A nanobody against a putative isochorismatase hydrolase

The target was a putative isochorismatase hydrolase from Chlamydiia, possibly a single domain of it. Its site consisted mostly of loops and helices, mixing charged side chains with prolines, leucines and exposed backbone. All structures and binding effects were computed, and none was measured.

Target sequence: MTRFAIDRNKSGLIVVDVQEKLYPKIDRYEELFQSLYKVICGCRVLGLPIVVSEQYPKGLGETLSQLIQLVGEEAIKLTKTTFSALGDEECRQQLLSLPVEQWVVVGIEAHVCVLQTARDLIQEGKEVVVINDAVGSRSIYDFSSAIAECRDMGARVSSTETLLFELLRDSKAPEFKEISKLVQCAQCSC

Starting nanobody sequence: EVQLQASGGGFVQPGGSLRLSCAASGYTLRFPGRGWFRQAPGKEREFVSAIQLSGKGYTYYADSVKGRFTISRDNSKNTVYLQMNSLRAEDTATYYCAPAFGNGAYYSEAMYKYWGQGTQVTVSS

Folding the sequences together gives this model.
Amino acid sequence: MTRFAIDRNKSGLIVVDVQEKLYPKIDRYEELFQSLYKVICGCRVLGLPIVVSEQYPKGLGETLSQLIQLVGEEAIKLTKTTFSALGDEECRQQLLSLPVEQWVVVGIEAHVCVLQTARDLIQEGKEVVVINDAVGSRSIYDFSSAIAECRDMGARVSSTETLLFELLRDSKAPEFKEISKLVQCAQCSC
Amino acid sequence: EVQLQASGGGFVQPGGSLRLSCAASGYTLRFPGRGWFRQAPGKEREFVSAIQLSGKGYTYYADSVKGRFTISRDNSKNTVYLQMNSLRAEDTATYYCAPAFGNGAYYSEAMYKYWGQGTQVTVSS
Repeated sequence: MTRFAIDRNKSGLIVVDVQEKLYPKIDRYEELFQSLYKVICGCRVLGLPIVVSEQYPKGLGETLSQLIQLVGEEAIKLTKTTFSALGDEECRQQLLSLPVEQWVVVGIEAHVCVLQTARDLIQEGKEVVVINDAVGSRSIYDFSSAIAECRDMGARVSSTETLLFELLRDSKAPEFKEISKLVQCAQCSC
Repeated sequence: EVQLQASGGGFVQPGGSLRLSCAASGYTLRFPGRGWFRQAPGKEREFVSAIQLSGKGYTYYADSVKGRFTISRDNSKNTVYLQMNSLRAEDTATYYCAPAFGNGAYYSEAMYKYWGQGTQVTVSS
């Protein structure tokens, strides 16, 4: 069992395969979008490196345009046909070249690309936090199994609000007001 | 290739002021943060200050310099400044600037790349 706190000075965000043709099929996708929005916007405000992966975008479409606008131009974009983002050697080398020791993992599907990416990151010696309200699957059954397996593998399983306050650490941080406002929004827009 | 040049160091009496500049050349889109670190002889490099170049431009300071140093940016010149006031002998060091990964201003030097030559600041006792 891994005991670690997430530290904004060591951490990065990976947004796994949140693509046009996959997303509408995900259970509770409207609520998932709000969590994805908050995690992405919050991590950007807090200055984490952001990586976005896409599975075969020629067939599955691109990352949702609303989320691409949030990640900003500095985000690293990866294209793969493997389920794990680390299954493609070029993607693996790009991920491992970042000075990131702790990975926050969000995206879809929880039981496929998210799970396999989390497993591979742990095998590379990284600490992993999966954000349970910011991952999803078409079936709640597959979702529940994936969350349990991530925890058994040694990932932390946390939530959007817990993550953002853990990264922030202190209400005296410069970003406190912006993060506090973000977590309270009901229909988020940046 | 990104190249950063730190300048503006010099010799100053305690209580004096200096302004350091960190100008970047080349394309730096992937590195939207900029930080200052310093290293005194025989010591490890330590964080001084950082600024986000995008967004609201949040600023960050080591506790030892809060209230005395001010970091600022001029994005049109791709330059970051460090105004150092009320200088003390312990501020004597080589000051380095570097771009940071992501949209952040990180305390850890591991998040910075392309360290250029430093500029020497000497505060006489």

Numbering runs sequentially along each chain, without an antibody scheme. Initially, the nanobody's CDR1 lay against target E73 and E74, CDR2 reached target V45 and P174 to E178, and CDR3 covered the loops around target N9, G47 and P99. Each design was built on the best so far, called the template. Substitutions always refer to the binder.

The first design made Y106→R in CDR3, where the tyrosine had touched target R8 and G47 and hydrogen-bonded to the G47 and L48 backbone. Predicted binding was much stronger, and this became the template. The arginine lay along target N9 and K10 and formed a salt bridge with E101, probably helping anchor a shifted pose. Binder R30 and S54 also gained hydrogen bonds, to target S97 and R44 respectively.

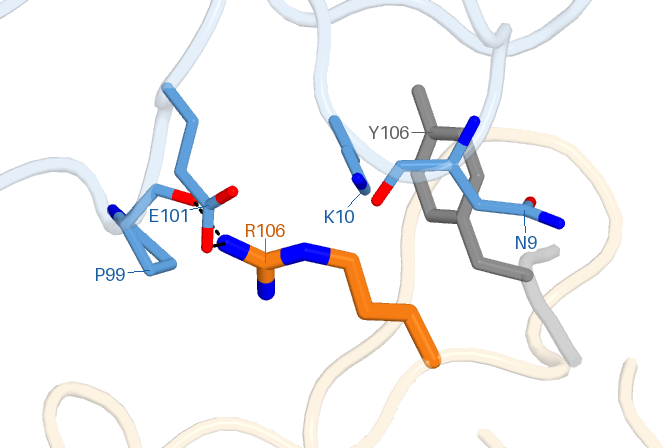
Y106→R near target N9, K10, P99 and E101, with the old binder laid onto the new pose, the old side chain gray, the new one orange and target residues blue. Throughout, dashed lines are the polar contacts of just the one model drawn; the discussion ignores those that don't recur across predictions.

G102→P and N103→L came next, in CDR3. The glycine had made a backbone-to-backbone hydrogen bond with target G47, and the asparagine had bonded to target N9 through side chain and backbone. The pair was predicted to be very damaging. Both new residues touched target R8, but of those bonds only the backbone link to N9 survived. Proline lacks an amide hydrogen and leucine's side chain cannot hydrogen-bond, so either could have contributed.

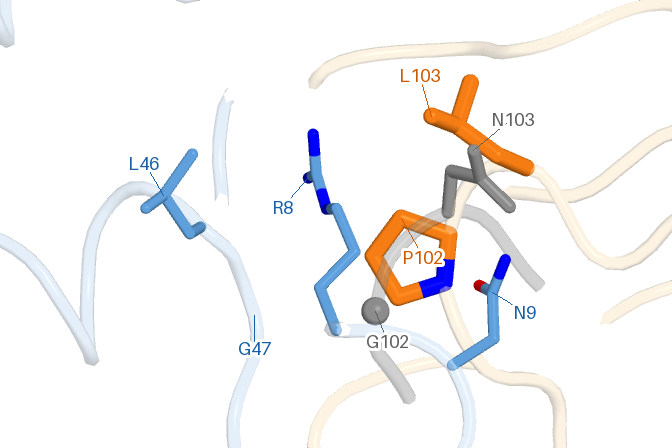
G102→P and N103→L beside target R8, N9, L46 and G47.

R106→L replaced the arginine that touched target N9 and K10 and paired with E101. Predicted binding was far weaker. The nanobody could not be placed reliably, suggesting that this position needed arginine's charge and reach.

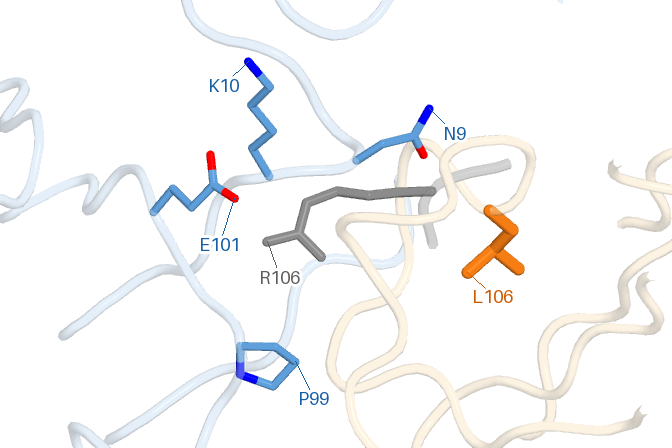
R106→L near target N9, K10, P99 and E101, with the variant laid onto the earlier design's pose.

Another design combined R30→F in CDR1 with G102→L. The arginine had touched target I76 and bonded to S97, while the glycine bonded to G47. This was predicted to be severely damaging. No dependable pose emerged, so contacts could not show which substitution was responsible.

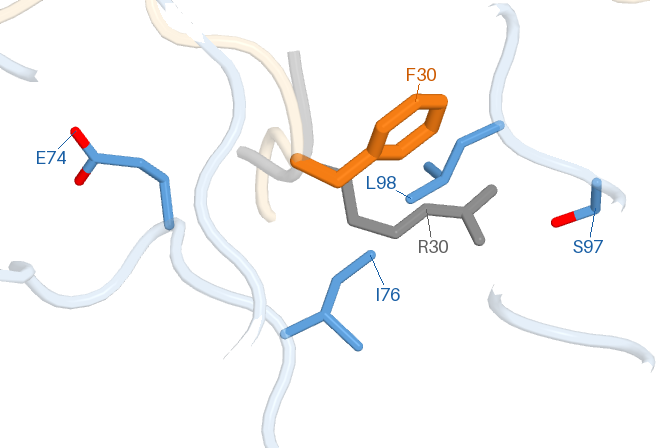
R30→F near target E74, I76, S97 and L98.

In CDR2, S54→V and Y58→F each removed a hydroxyl. The serine had bonded to target R44, and the tyrosine had rested on target P174 and E175 while bonding to E178. Predicted binding became much weaker. Valine still touched R44 and the ring still met P174 and E175, but both hydrogen bonds vanished, as did binder R30's bond to S97. Nonpolar contact apparently could not compensate.

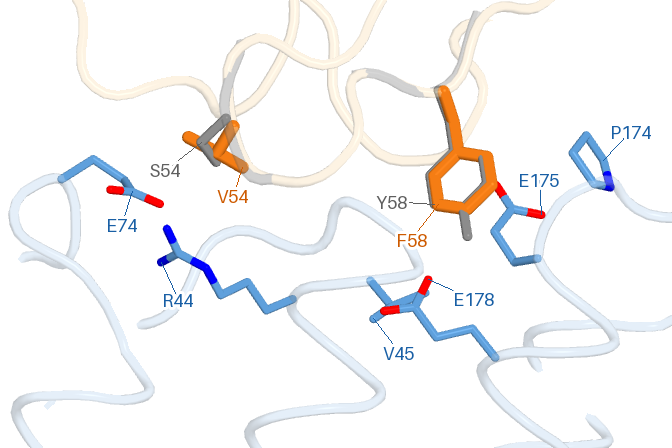
S54→V and Y58→F with target R44, V45, E74, P174, E175 and E178.

Y58→E changed only that tyrosine, with its contacts to target P174, E175 and E178. The substitution was predicted to be highly damaging, and the pose became uncertain. Losing the ring and placing an acid near two glutamates were plausible causes.

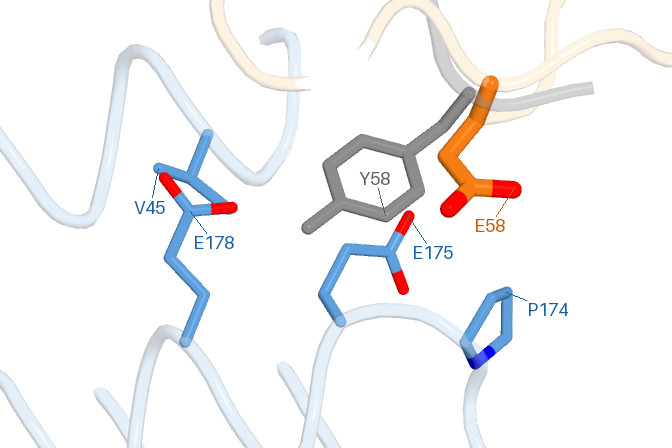
Y58→E near target V45, P174, E175 and E178.

R30→G was paired with F101→W in CDR3. The arginine had contacted target I76 and S97, and the phenylalanine target N9, K10, P49 and P99. Predicted binding was stronger, and both substitutions entered the template. G30 made a backbone-to-backbone bond with target E74, while W101 stayed against N9, P49 and P99 and bonded to the N9 backbone. Either bond may have helped offset the loss of binder K56's salt bridge with target E178.

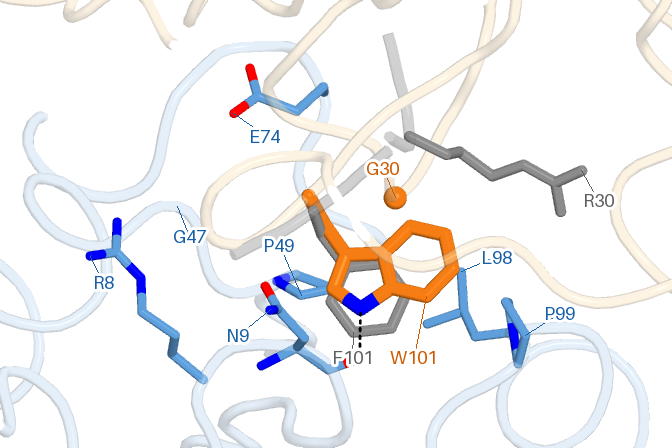
R30→G and F101→W among target R8, N9, G47, P49, E74, L98 and P99.

W101→Q then replaced the tryptophan lying against target N9, P49 and P99 and bonding to N9. It was predicted to be tolerated, with essentially no change, and the template kept tryptophan. Glutamine touched N9 and P49 and bonded to the backbones of N9 and P99. Hydrogen bonding could apparently stand in for a large ring here.

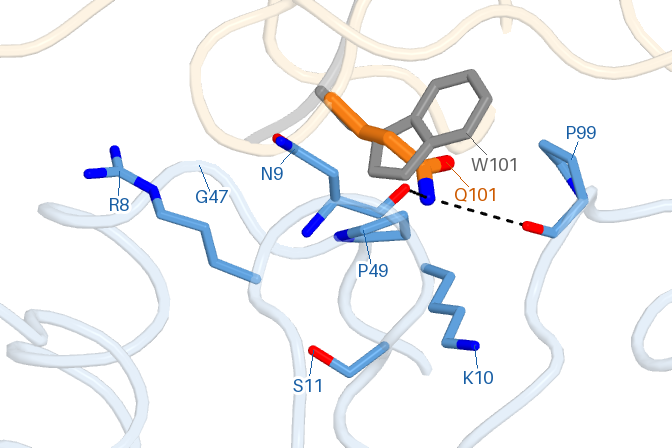
W101→Q among target R8, N9, K10, G47, P49 and P99.

Q52→R in CDR2 accompanied M111→F in CDR3. The glutamine had bonded to the target V45 backbone, and the methionine had only grazed target P99. Predicted binding was much weaker. F111 rested on P99, and R52 bonded to the R44 and V45 backbone but approached target R8, possibly causing repulsion. Binder F31 and P32 also lost contacts, and neither substitution could be blamed alone.

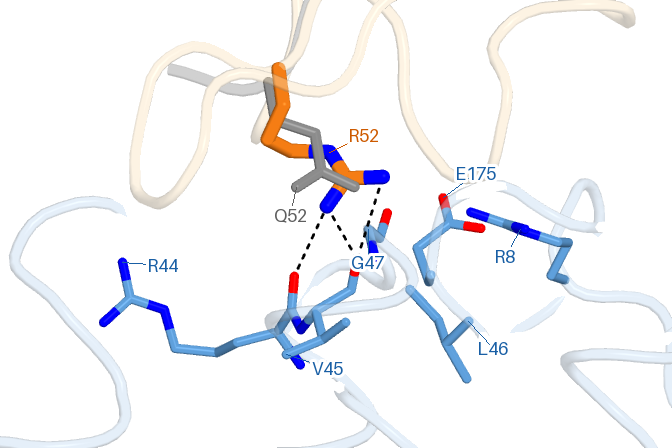
Q52→R near target R8, R44, V45, L46, G47 and E175.

G30→Q and S108→D altered the glycine bonded to target E74 and a CDR3 serine that brushed target P99. Together they were predicted to be damaging. Q30 touched target I76 instead, and D108 found no lasting partner. Binder L29 and P32 also left E74, suggesting that a side chain at position 30 hindered CDR1's close approach there.

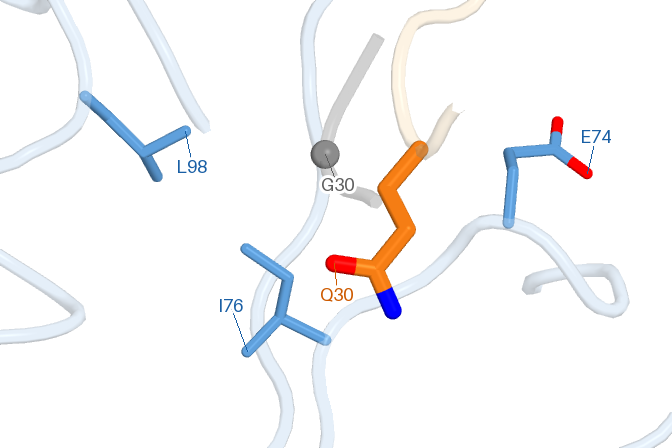
G30→Q beside target E74, I76 and L98.

With G102→T and S108→R, the residues replaced were the glycine bonded to target G47 and the serine at the edge of P99. Far weaker binding was predicted. Threonine touched G47 without the backbone bond. R108 met P99 and paired with target E101 but sat near the like-charged K10. Binder W101 and Y60 lost bonds to N9 and R8 respectively, so the new salt bridge seemed to come at the expense of the surrounding fit.

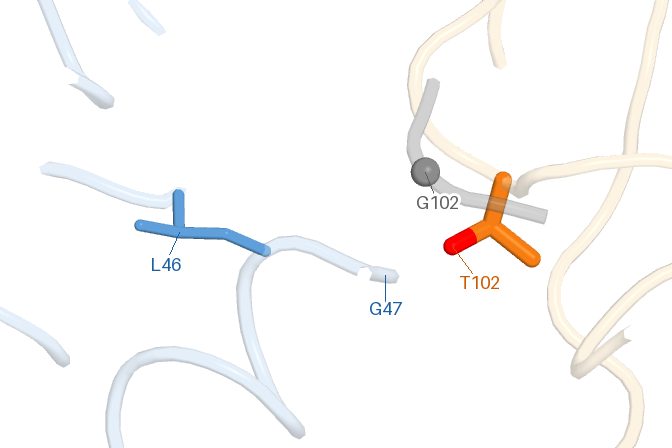
G102→T beside target L46 and G47, with the old binder laid onto the new pose.

N103→Y exchanged the asparagine that bonded to target N9 through side chain and backbone. Predicted binding was weaker. The tyrosine lay against target L46 and G47 instead. Binder G102 and G104 gained backbone bonds to R8 and N9, but Y60 lost its bond to R8. A small polar residue probably suited this spot better than a bulky one.

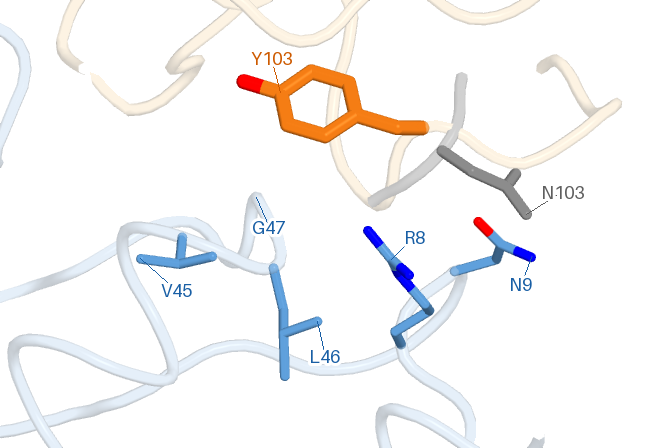
N103→Y near target R8, N9, V45, L46 and G47.

Q52→L and Y112→E replaced the glutamine bonded to the target V45 backbone and a CDR3 tyrosine without a consistent target partner. The combination was predicted to be advantageous and became the template. L52 settled against target G47, binder G102 gained a backbone bond to R8, and E112 likewise had no regular partner. Leucine may have fitted well over the exposed glycine, although an indirect effect of E112 could not be excluded.

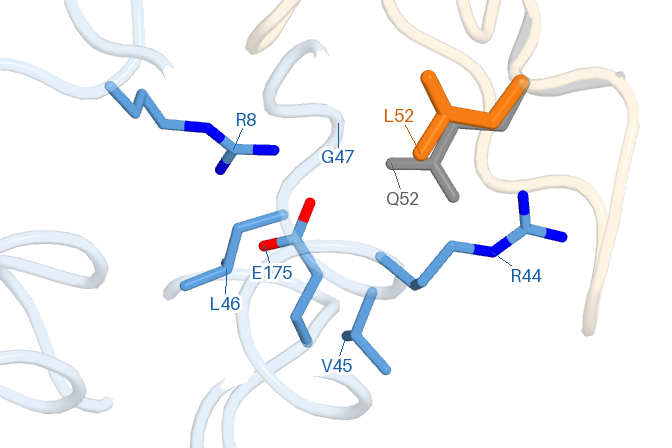
Q52→L near target R8, R44, V45, L46, G47 and E175.

Y58→R revisited the tyrosine resting on target P174 and E175 and bonding to E178. Predicted binding was weaker. Arginine touched P174 and E175, bonded to the P174 backbone and formed a salt bridge with E178, while binder K56 lost contact with E178. These favorable-looking contacts did not readily explain the result, though tyrosine's rigid ring may have mattered.

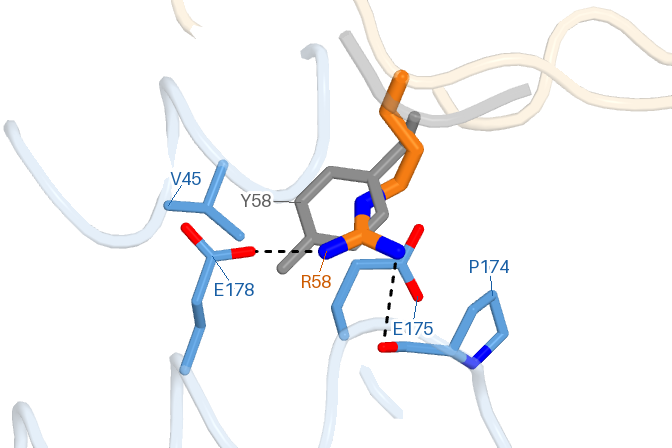
Y58→R beside target V45, P174, E175 and E178.

P32→T in CDR1 was combined with Y58→E. The proline had touched target G47, and the tyrosine P174, E175 and E178. This design was predicted to be very damaging. T32 touched G47 and bonded to its backbone, but E58 retained only P174, and binder K56 and Y60 lost packing against the target glutamates. Given its earlier effect alone, Y58→E was the likelier cause.

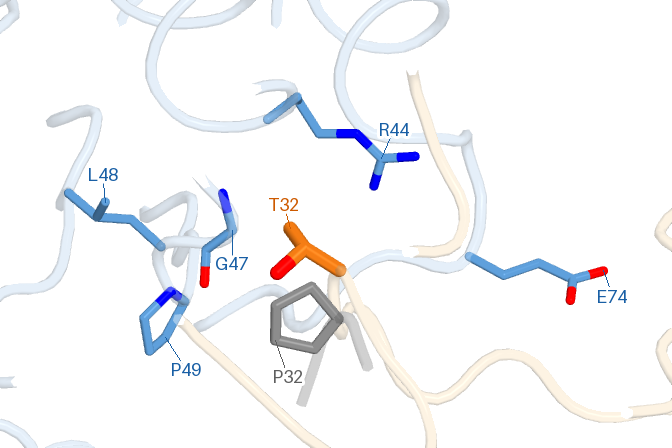
P32→T near target R44, G47, L48, P49 and E74.

K56→Q and G102→L changed the CDR2 lysine touching target E178 and the glycine whose backbone bonded to target R8 and G47. Predicted binding was much weaker. Q56 hardly reached E178, and L102 touched G47 but made neither bond. Binder N103 also lost its backbone bond to N9. A side chain at 102 probably crowded the loop, though the lost positive charge may have contributed.

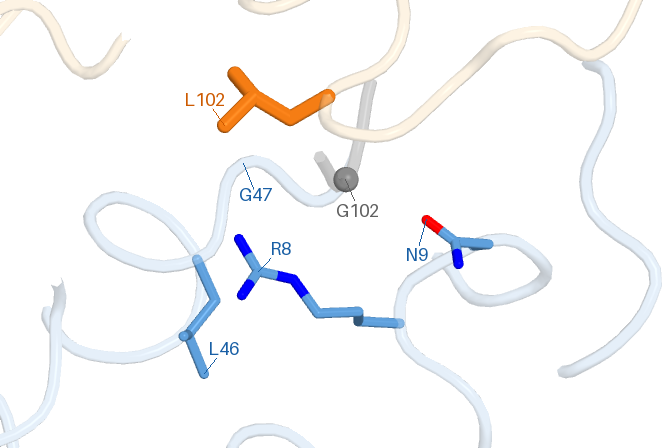
G102→L beside target R8, N9, L46 and G47.

S54→R and Y58→F replaced the serine bonded to target R44 and the tyrosine contacting P174, E175 and E178. They were predicted to be damaging. R54 formed salt bridges with target E73 and E74 but pressed against the positive R44, while F58 kept its packing without the E178 bond. Repulsion, the missing hydroxyls or both may have outweighed the bridges.

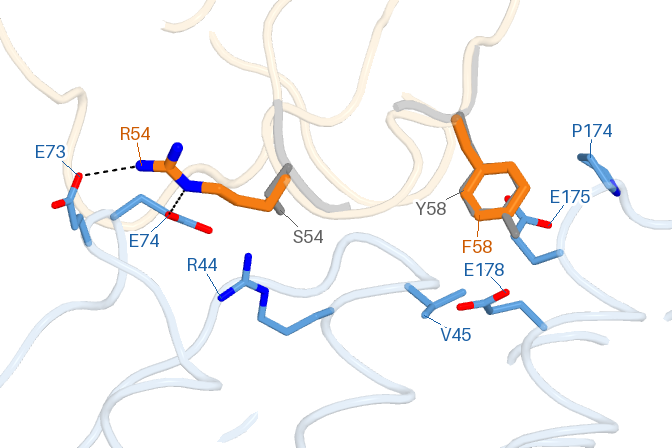
S54→R and Y58→F with target R44, V45, E73, E74, P174, E175 and E178.

The best design overall carried R30→G, Q52→L, F101→W, Y106→R and Y112→E. Its modelled interface was confident, and its predicted binding was much stronger than the starting nanobody's.

Final nanobody sequence: EVQLQASGGGFVQPGGSLRLSCAASGYTLGFPGRGWFRQAPGKEREFVSAILLSGKGYTYYADSVKGRFTISRDNSKNTVYLQMNSLRAEDTATYYCAPAWGNGARYSEAMEKYWGQGTQVTVSS

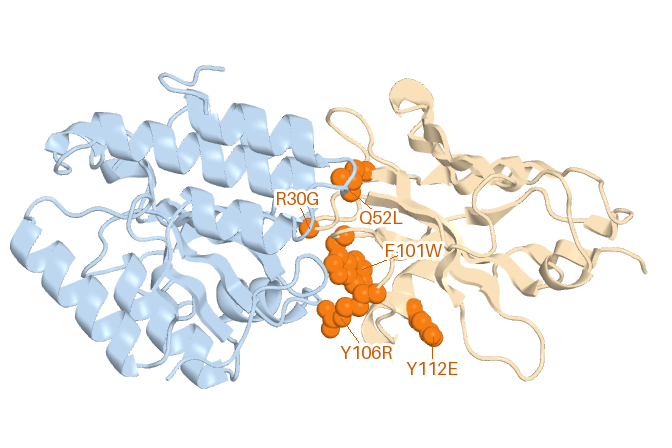
The whole final complex, with the target pale blue, the binder pale orange and side chains differing from the start as orange spheres.

Against this target, the predictions favored a CDR3 fitted closely to the loops around target N9 and G47. Binder position 106 preferred arginine, reaching target E101, and 103 preferred asparagine, bonding to N9. Position 101 accepted tryptophan or glutamine, both able to bond to target backbone. Every design replacing G102 had weaker predicted binding, although each included another substitution.

Elsewhere, the predictions favored tyrosine at binder position 58, offering a ring to target P174 and E175 and a hydroxyl to E178. Paired substitutions gave more tentative support to glycine at 30 beside target E74, leucine at 52 against G47, and serine at 54 bonding to R44. They argued against an acid at 58, added bulk at 102 or 103, and possibly new arginines crowding target R8, K10 or R44, even when these brought extra hydrogen bonds or salt bridges.